User: Which surface of the target does this minibinder cover? The target is a Drosophila MD-2-related lipid-recognition domain-containing protein.

Target sequence: MFKLRVIIFLFGFQHLAITHASFFAFQTGQSRFSRKHFDNFTLDIINNTLHMDMVTTRPIHRGFKVLLDFQMRFEKGTNYQRLFAHILDPCVVVSSVRTNIFKSWFDSMLRHGNFMYNCPVPKGHYFLQGWKMDSTQVPHYMLPGNYCVSAHFFYGKLKSKQEDFVLDLNVYAALKA

Starting binder sequence: DDDDEEEEEEEDRKFLELLEHIIRDAIKKKIRKAKKSEDPDDIRFTIQVLRMLIEMLLEFKKDFDELEKIKKFKSKL

In silico complex, binder last:
């Protein structure tokens, strides 16, 4: 009797969690690019979908880095606060899709463009068109609220004479319950 | 082909170790922030973020454990 009630409670609790879908709504974004590395770069958010279009002037080679900065603000909060920030190798991130938390995102992005490719990335035209995240792509532990993802792409040493600036991206999104 | 597969597995392990380090460092920073804060709303926010980061770490460690099981199994063949 008691064990059956606990099982029914846990099953009912799990069922409730399954029916509570979350989704990201892209809101706005900004980009700034280096004329050394791009002929053009655009970032647009249209009807909750993300669009990027770029024409590179040269290949993207080894030593390419990104400072990735995740920030969050609760709906009733006043200021964004950093969740974490770190310098990553985008080529390693893309090649490591097999067993990491980014796999579903990258798989979805590859269906909507061609920019998530093996390094080195040849000179060319690359795009992401109409990408959005559905509830299956949102990890269950993510909190509802407003998110800002900032990516600073560069070669060399950050904030030095050896820094070769490539691209800045900022993307704002709301996670809705 | 064996050398390529082994190199890819080593890169995956190094990347997962980096992710674990990043998440653990973020947790440490949020704990310090919570200790210094005098604003109840800021403390509440920080505790919720801590819970999220801990869940992320636990999910990530599941992925790492799966990689180690596969590697251990291959070494026995």
């Amino acid at each position: 009797m008691f064990k059956l009630r606990v099982i029914i409670f846990l099953f009912g609790f799990q069922h409730l969690a399954i029916t509570h879908a979350s989704f990201f709504a892209f809101q706005t974004g900004q980009s700034r690019f280096s004329r050394k590395h791009f002929d053009n770069f655009t970032l647009d958010i249209i009807n909750n979908t993300l669009h990027m279009d770029m024409v590179t002037t040269r290949p993207i080679h080894r030593g390419f880095k990104v400072l990735l900065d995740f920030q969050m603000r609760f709906e009733k909060g006043t200021n964004y606060q950093r969740l974490f920030a770190h310098i990553l190798d985008p080529c390693v991130v893309v090649s490591s899709v097999r067993t990491n938390i980014f796999k579903s995102w990258f798989d979805s992005m590859l269906r909507h463009g061609n920019f998530m490719y093996n390094c080195p990335v040849p000179k060319g035209h690359y795009f992401l068109q109409g990408w959005k995240m559905d509830s299956t792509q949102v990890p269950h532990y993510m909190l509802p609220g407003n998110y800002c993802v900032s990516a600073h792409f560069f070669y060399g040493k950050l904030k030095s004479k050896q820094e070769d600036f490539v691209l800045d991206l900022n993307v704002y999104a709301a996670l809705k319950a | 082909d064996d050398d390529d597969e082994e190199e890819e597995e080593e890169e995956d392990r190094k990347f997962l170790e980096l992710l674990e380090h990043i998440i653990r460092d973020a947790i440490k920073k949020k704990i310090r922030k919570a200790k210094k804060s005098e604003d109840p709303d800021d403390i509440r926010f920080t505790i919720q973020v801590l819970r999220m980061l801990i869940e992320m770490l636990l999910e990530f460690k599941k992925d790492f454990d799966e990689l180690e099981k596969i590697k251990k199994f291959k070494s026995k063949l």

Advisor: Its two helices lie across the target's strand around Leu83 and Phe84, a helical stretch from Val93 to Phe102, and loops bearing Phe74 and Tyr141. All structures and binding outcomes here are computed rather than measured.

User: In the first trial, does the E59D, S75A variant show enhanced affinity over the starting design?

Advisor: No, predicted affinity is comparable. Shortening binder Glu59 to aspartate keeps the contact with target Tyr141 and gives up His140, apparently at little cost. Binder position 75 has no lasting contact either way. The start remains the best design so far.

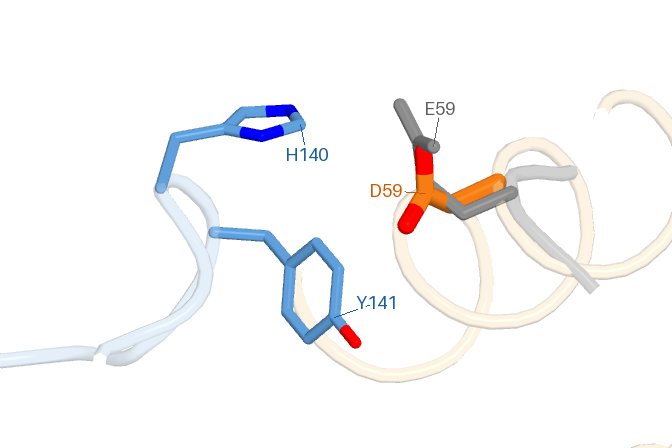
E59D beside target His140 and Tyr141, with the old side chain gray, the new one orange and target residues blue. Throughout, dashed lines are the polar contacts of just the one model drawn; some don't hold up in repeat predictions, and the text doesn't count them.

User: Would L18F with E59H disrupt binding?

Advisor: Yes, predicted binding is weakened. Binder Leu18 only grazes target His86 and Leu88, while phenylalanine rests on Leu88. Binder His59 keeps target Tyr141 and loses His140, as the tolerated aspartate does. The lost negative charge or the added ring could be responsible.

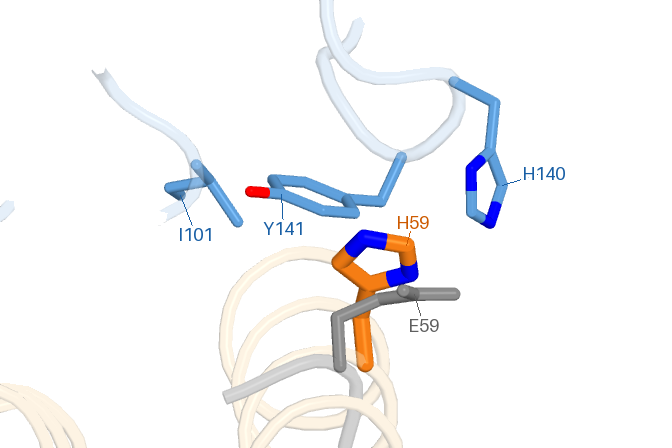
E59H with target Ile101, His140 and Tyr141.

User: Do D12T, F15L and L67S confer improved recognition of the target?

Advisor: No, predicted recognition is unaffected. Binder Phe15 lies against target Val93, Ser96, Asn100 and Phe102; leucine holds only Val93, yet may be hydrophobic enough to serve here. Binder position 12 stays marginal, and 67 makes no lasting contact.

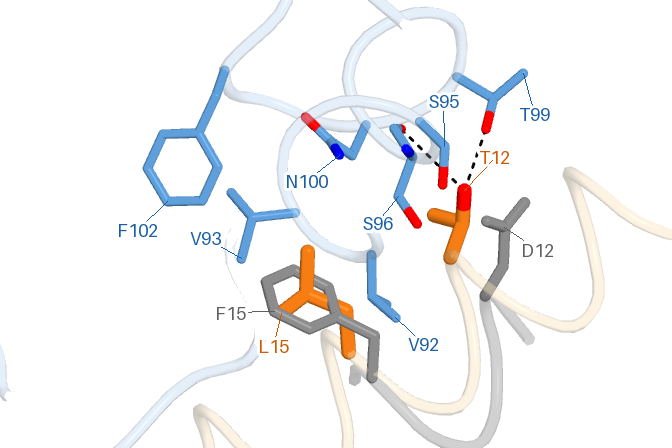
F15L and D12T near target Val93, Ser95, Ser96 and Phe102.

User: Does combining F15L, L19R and D42Q enhance affinity?

Advisor: No, predicted affinity is greatly diminished. The binder shifts, and its Leu15 merely brushes target Val93 and Ser96. Binder position 19 trades a light touch on target Phe102 for one on Asn100, while 42 still skims Gln81. Since F15L is tolerated in the previous trial, I suspect the arginine, a charge placed by a hydrophobic patch.

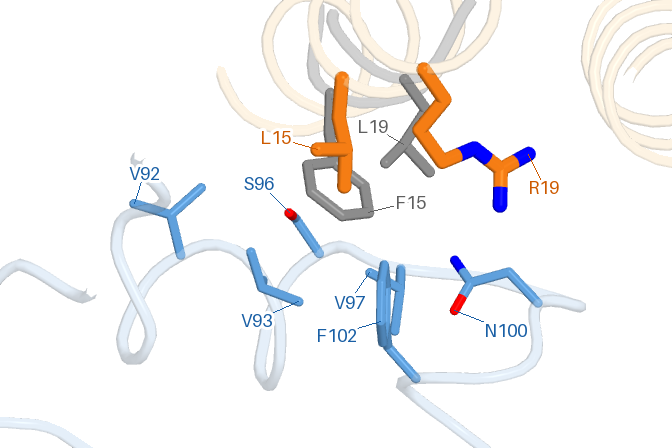
F15L and L19R near target Val93, Ser96, Asn100 and Phe102.

User: Would M52F with M56W disrupt binding?

Advisor: Yes, severely in the prediction, which finds no reliable placement for the binder. Its Met52 originally nestles among target Leu83, Tyr141, Met142 and Leu143, and its Met56 meets target Phe84 and Tyr141. Two rigid rings may not fit where flexible methionines do.

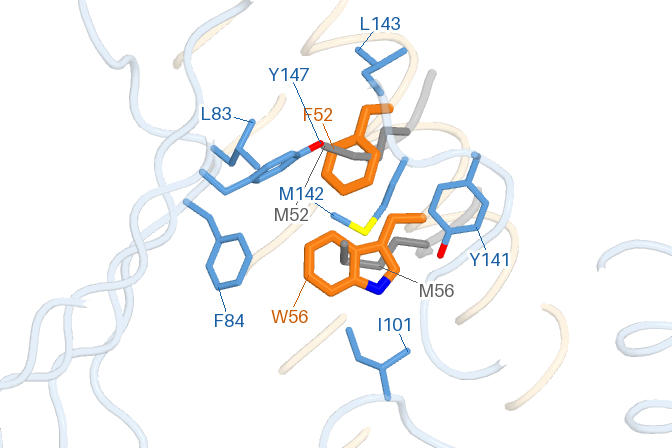
M52F and M56W with target Leu83, Phe84, Tyr141, Met142 and Leu143.

User: Do L18T, F45Q and M56F improve recognition?

Advisor: No, modelled recognition is about the same. Binder Phe56 leaves target Phe84 and Tyr141 for Ile101. Binder Gln45 still lies on target Phe74, and binder Thr18 stays peripheral. A hydrogen bond forms from binder Glu59 to target Tyr141 as one from binder Lys33 to target Gln81 disappears, so gains may offset losses.

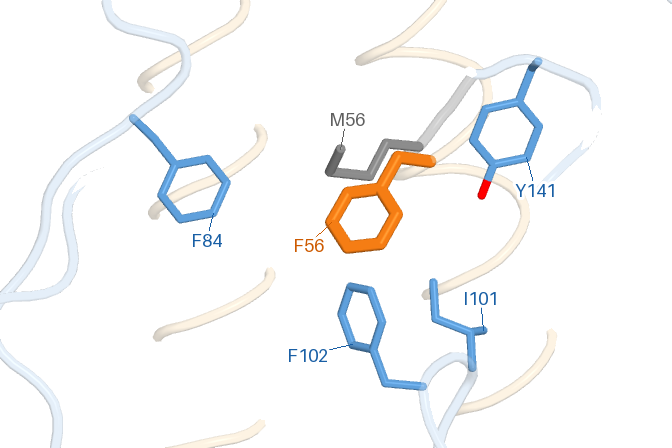
M56F with target Phe84, Ile101, Phe102 and Tyr141.

User: Does the F15N, L19D, K33A variant show enhanced affinity?

Advisor: No, predicted affinity is diminished. All three positions disengage and the binder shifts. Its polar Asn15 and Asp19 presumably suit the surface around target Val93 and Phe102 poorly, and its Ala33 cannot make lysine's hydrogen bond to target Gln81.

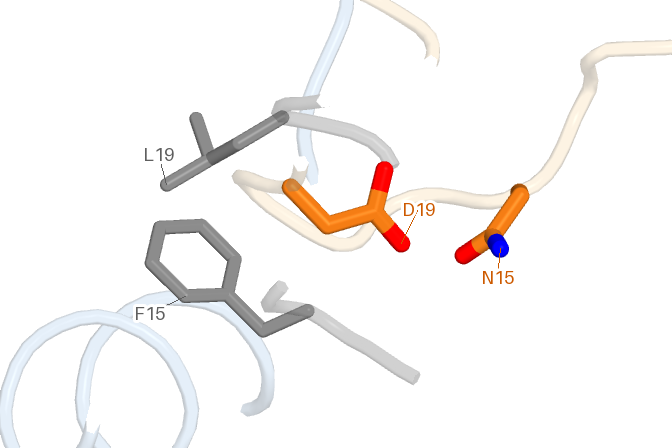
F15N and L19D, with the old binder laid onto the new pose and no target residue close enough to draw.

User: Would F45V with M52W disrupt binding?

Advisor: Yes, predicted binding suffers. Binder Val45 keeps target Phe74 and adds Gln81. Binder Trp52 hydrogen-bonds to the backbone of target Tyr141 but loses Leu143. The large ring may fit this hydrophobic site less well than methionine, though the valine could contribute.

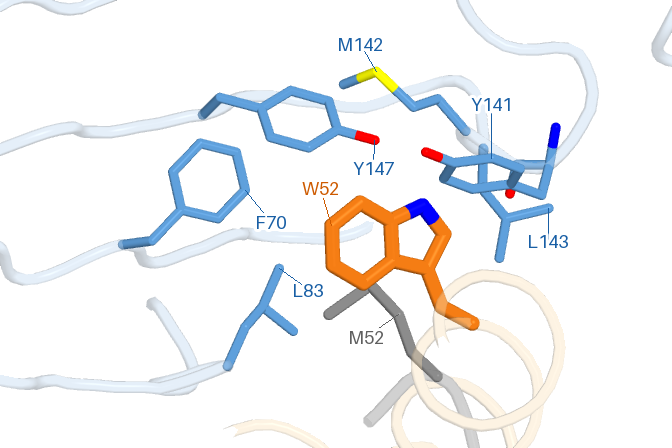
M52W among target Leu83, Tyr141, Met142 and Leu143.

User: Do K30E and M52Y improve recognition?

Advisor: No, predicted recognition worsens. Binder Tyr52 reaches target Met72 and hydrogen-bonds to Tyr147, but leaves Tyr141. Binder Lys30 donates a hydrogen bond to the backbone of target Arg82, which glutamate cannot reproduce. Either loss could matter.

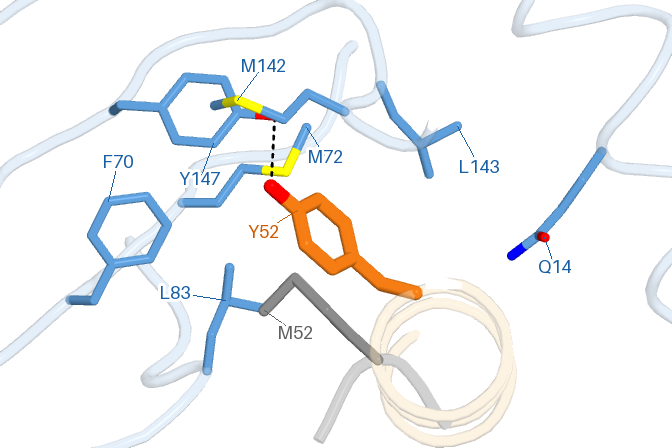
M52Y among target Met72, Leu83, Met142, Leu143 and Tyr147.

User: Does the A26M, E55F, M56I variant show enhanced affinity?

Advisor: No, predicted affinity falls sharply, and no dependable complex emerges. Binder Ala26 originally sits just off target Leu83 and Phe84, while binder Glu55 and Met56 flank target Tyr141. Crowding is plausible, but there are no new contacts to confirm it.

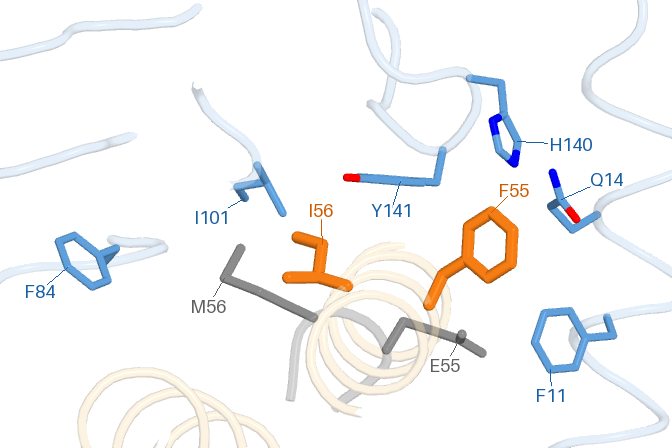
E55F and M56I with target Phe84, Ile101, His140 and Tyr141.

User: Would F15Y, D42R and F45Q disrupt binding?

Advisor: No, predicted binding looks undisturbed. Binder Tyr15 keeps a ring on target Val93 and Ser96, exchanging Asn100 and Phe102 for Val92. Binder Arg42 makes no lasting contact, and binder Gln45 again preserves the contact with target Phe74, suggesting that position needs no ring.

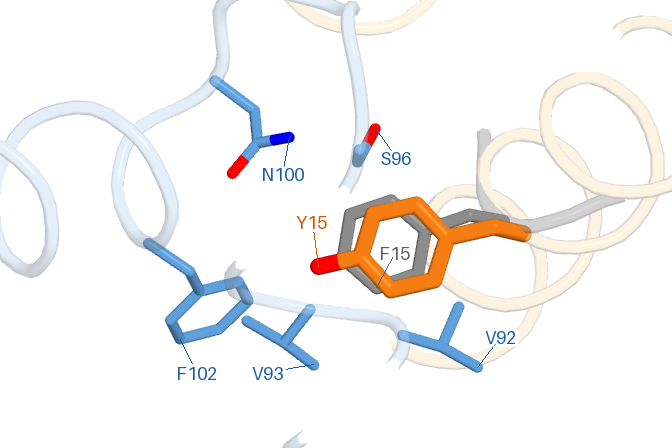
F15Y with target Val92, Val93, Ser96, Asn100 and Phe102.

User: Do E8D, F15S and L53W improve recognition?

Advisor: No, predicted recognition is far worse. Binder Ser15 holds only target Ser96, and binder position 8 remains free. Binder Trp53 presses on target Leu83, which leucine only grazes, but the binder shifts and its Lys30 and Lys33 lose their hydrogen bonds. Both lost hydrophobic cover at 15 and excess bulk at 53 are plausible causes.

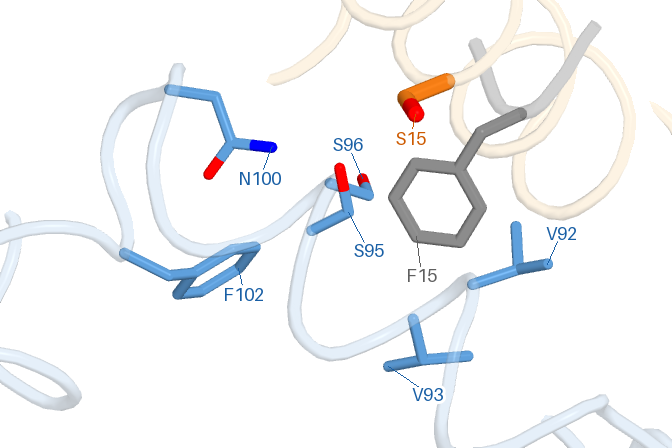
F15S near target Val93, Ser96, Asn100 and Phe102.

User: Does the E8A, F15A, E59D variant show enhanced affinity?

Advisor: No, predicted affinity is diminished. Binder Ala15 scarcely reaches target Ser96, and binder Ala8 brushes target Arg98. Binder Asp59 keeps target Tyr141, as when it is tolerated earlier, so removing the ring at 15 is the likeliest cause.

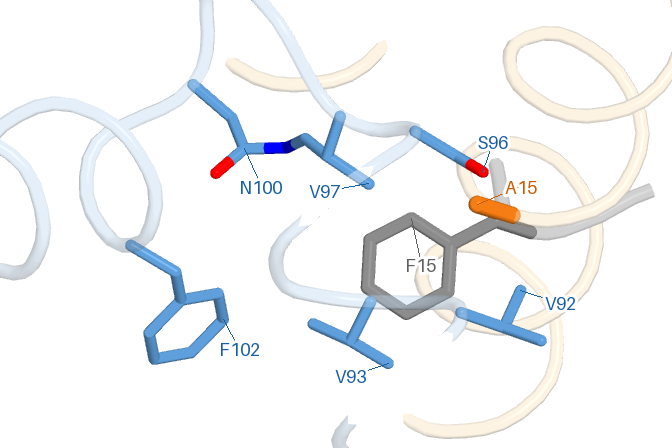
F15A near target Val93, Ser96, Asn100 and Phe102.

User: Would F15N with E55F disrupt binding?

Advisor: Yes, predicted binding is badly disrupted. Binder Asn15 hydrogen-bonds to the backbone of target Val92 but loses Val93 and Phe102. Binder Phe55 keeps target Tyr141 and adds Phe11. Each replacement also appears in another weaker variant, so the blame cannot be divided.

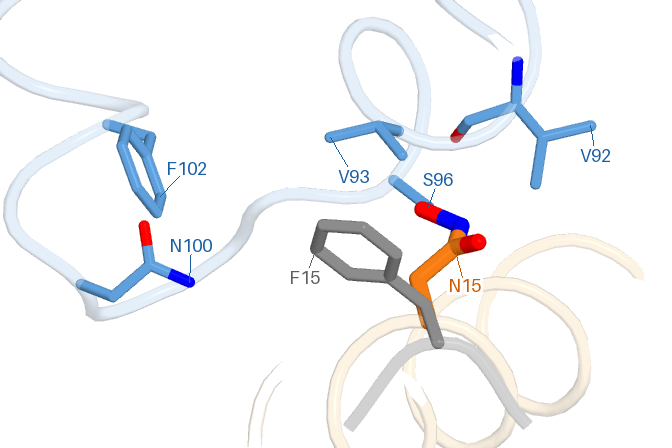
F15N with target Val92, Val93, Ser96 and Phe102.

User: Do I22Y, E55Q and D63L improve recognition?

Advisor: No, predicted recognition worsens. Binder Tyr22 retains target Phe84 and His86, adding Leu88 and a hydrogen bond to the Ile87 backbone. Binder Gln55 keeps target Tyr141, and binder Leu63 meets target Ile101. Binder Phe15 loses target Asn100 and binder Lys33 its hydrogen bond, but both losses are tolerated elsewhere, so the contacts leave this unexplained.

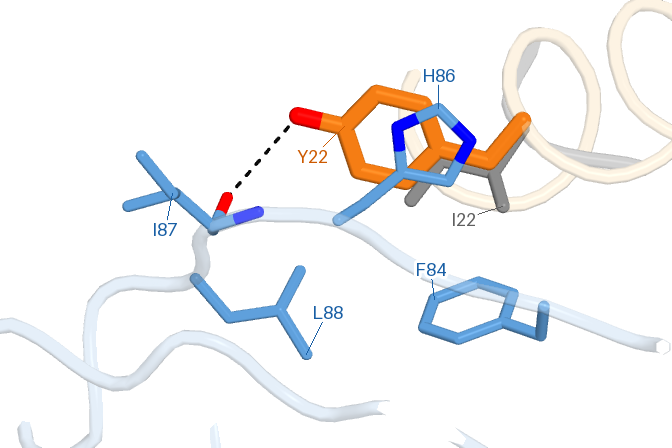
I22Y with target Phe84, His86, Ile87 and Leu88.

User: Does the H21W, L53F variant show enhanced affinity?

Advisor: Yes, predicted affinity is enhanced. Binder His21 has no lasting contact, whereas tryptophan lies against target His86. Binder Phe53 turns a glancing touch on target Leu83 into real packing. Binder Ile23 and Gln48 also gain target Phe84 and Leu143, respectively. The rings probably fill spare room along the strand, though their shares are unknown. Both carry forward in the new best design so far.

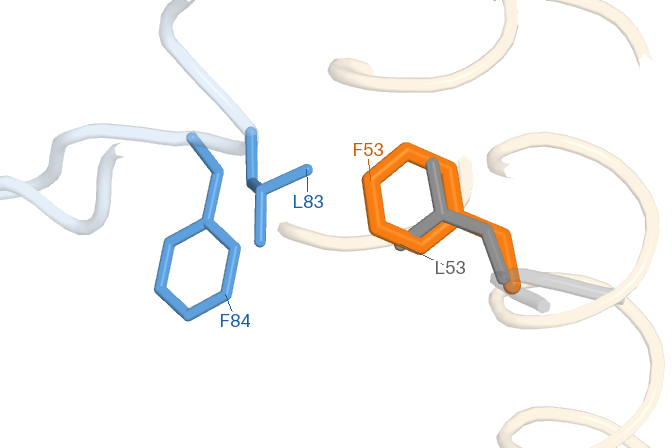
L53F with target Leu83 and Phe84, with the old binder laid onto the new pose.

User: Would adding E9Y, F45Q and V49I to that design disrupt binding?

Advisor: No, they enhance predicted binding. Binder Val49 touches only target Leu83, while the longer isoleucine also reaches Phe74 and Gln81. Binder Phe45 spans target Met72, Phe74 and Gln81 in the parent design; glutamine keeps only Phe74. Binder position 9 stays off the target. Isoleucine may take over space the ring vacates, although no trial isolates it. All three carry forward.

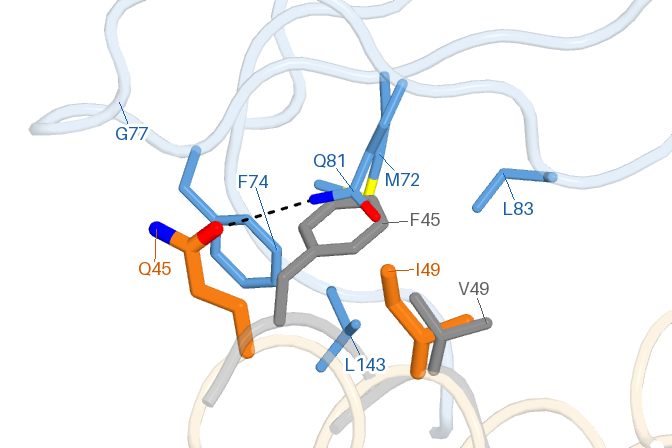
F45Q and V49I with target Met72, Phe74, Gln81 and Leu83.

User: Do F15I, A26E and F53L improve recognition over the best design so far?

Advisor: No, predicted recognition worsens. Binder Ile15 keeps target Val93 and adds Val92, but loses Ser96 and Phe102. Binder Glu26 contacts target Arg82 while pushing a charge against hydrophobic Leu83 and Phe84, which may be costly. Binder Leu53 still meets target Leu83, but binder Met52 loses target Tyr141. None of these replacements is kept.

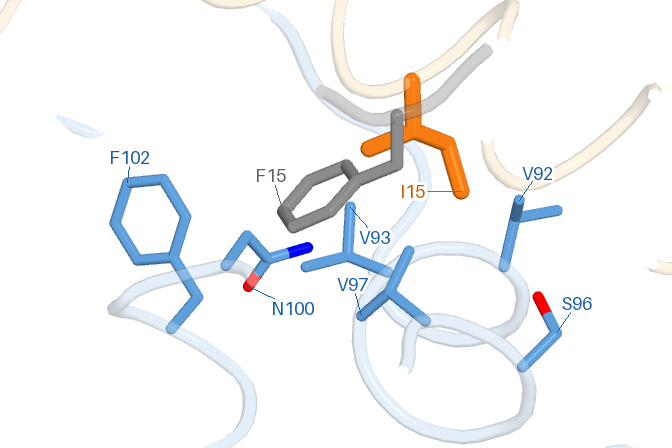
F15I with target Val92, Val93, Ser96 and Phe102.

User: Which design is best overall?

Advisor: The one carrying E9Y, H21W, F45Q, V49I and L53F. It is predicted to bind far better than the start, with a confidently modelled interface.

Final binder sequence: DDDDEEEEYEEDRKFLELLEWIIRDAIKKKIRKAKKSEDPDDIRQTIQILRMFIEMLLEFKKDFDELEKIKKFKSKL

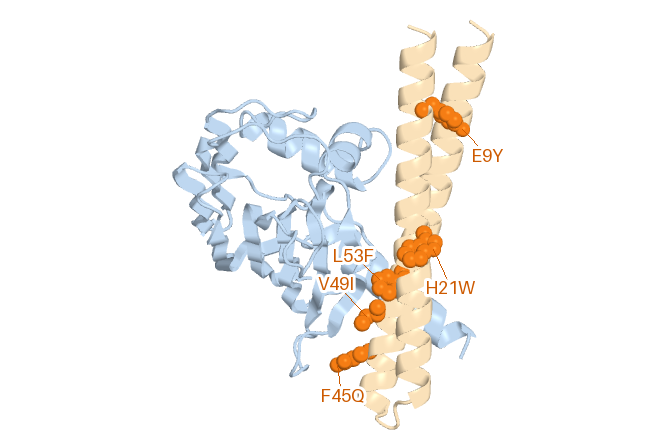
The final complex, with the target pale blue, the binder pale orange and side chains that differ from the start as orange spheres.

User: What does this target want from a binder?

Advisor: The predictions favor hydrophobic cover along the target's strand: binder Trp21, Ile22 and Ile23 over target Phe84 and His86, and binder Ile49 and Phe53 on target Leu83. They favor flexible methionine at binder position 52, by the target's Tyr141 loop, and a large hydrophobic side chain at 15, against target Val93. Phenylalanine serves there, with tyrosine and sometimes leucine tolerated. Binder position 45 accepts glutamine, and 56 can take phenylalanine in place of methionine.

Around that core, the final model has binder Lys30 hydrogen-bonding to target Gln81 and the Arg82 backbone, binder Glu55 and Glu59 against target Tyr141, and binder Glu8 and Asp12 forming salt bridges with target Arg98.

With the caveat that replacements always come in groups, the predictions disfavor small or polar residues at binder position 15, charges at 19 and 26, rings at 52, and phenylalanine at 55. A new hydrogen bond alone is no assurance of better predicted binding.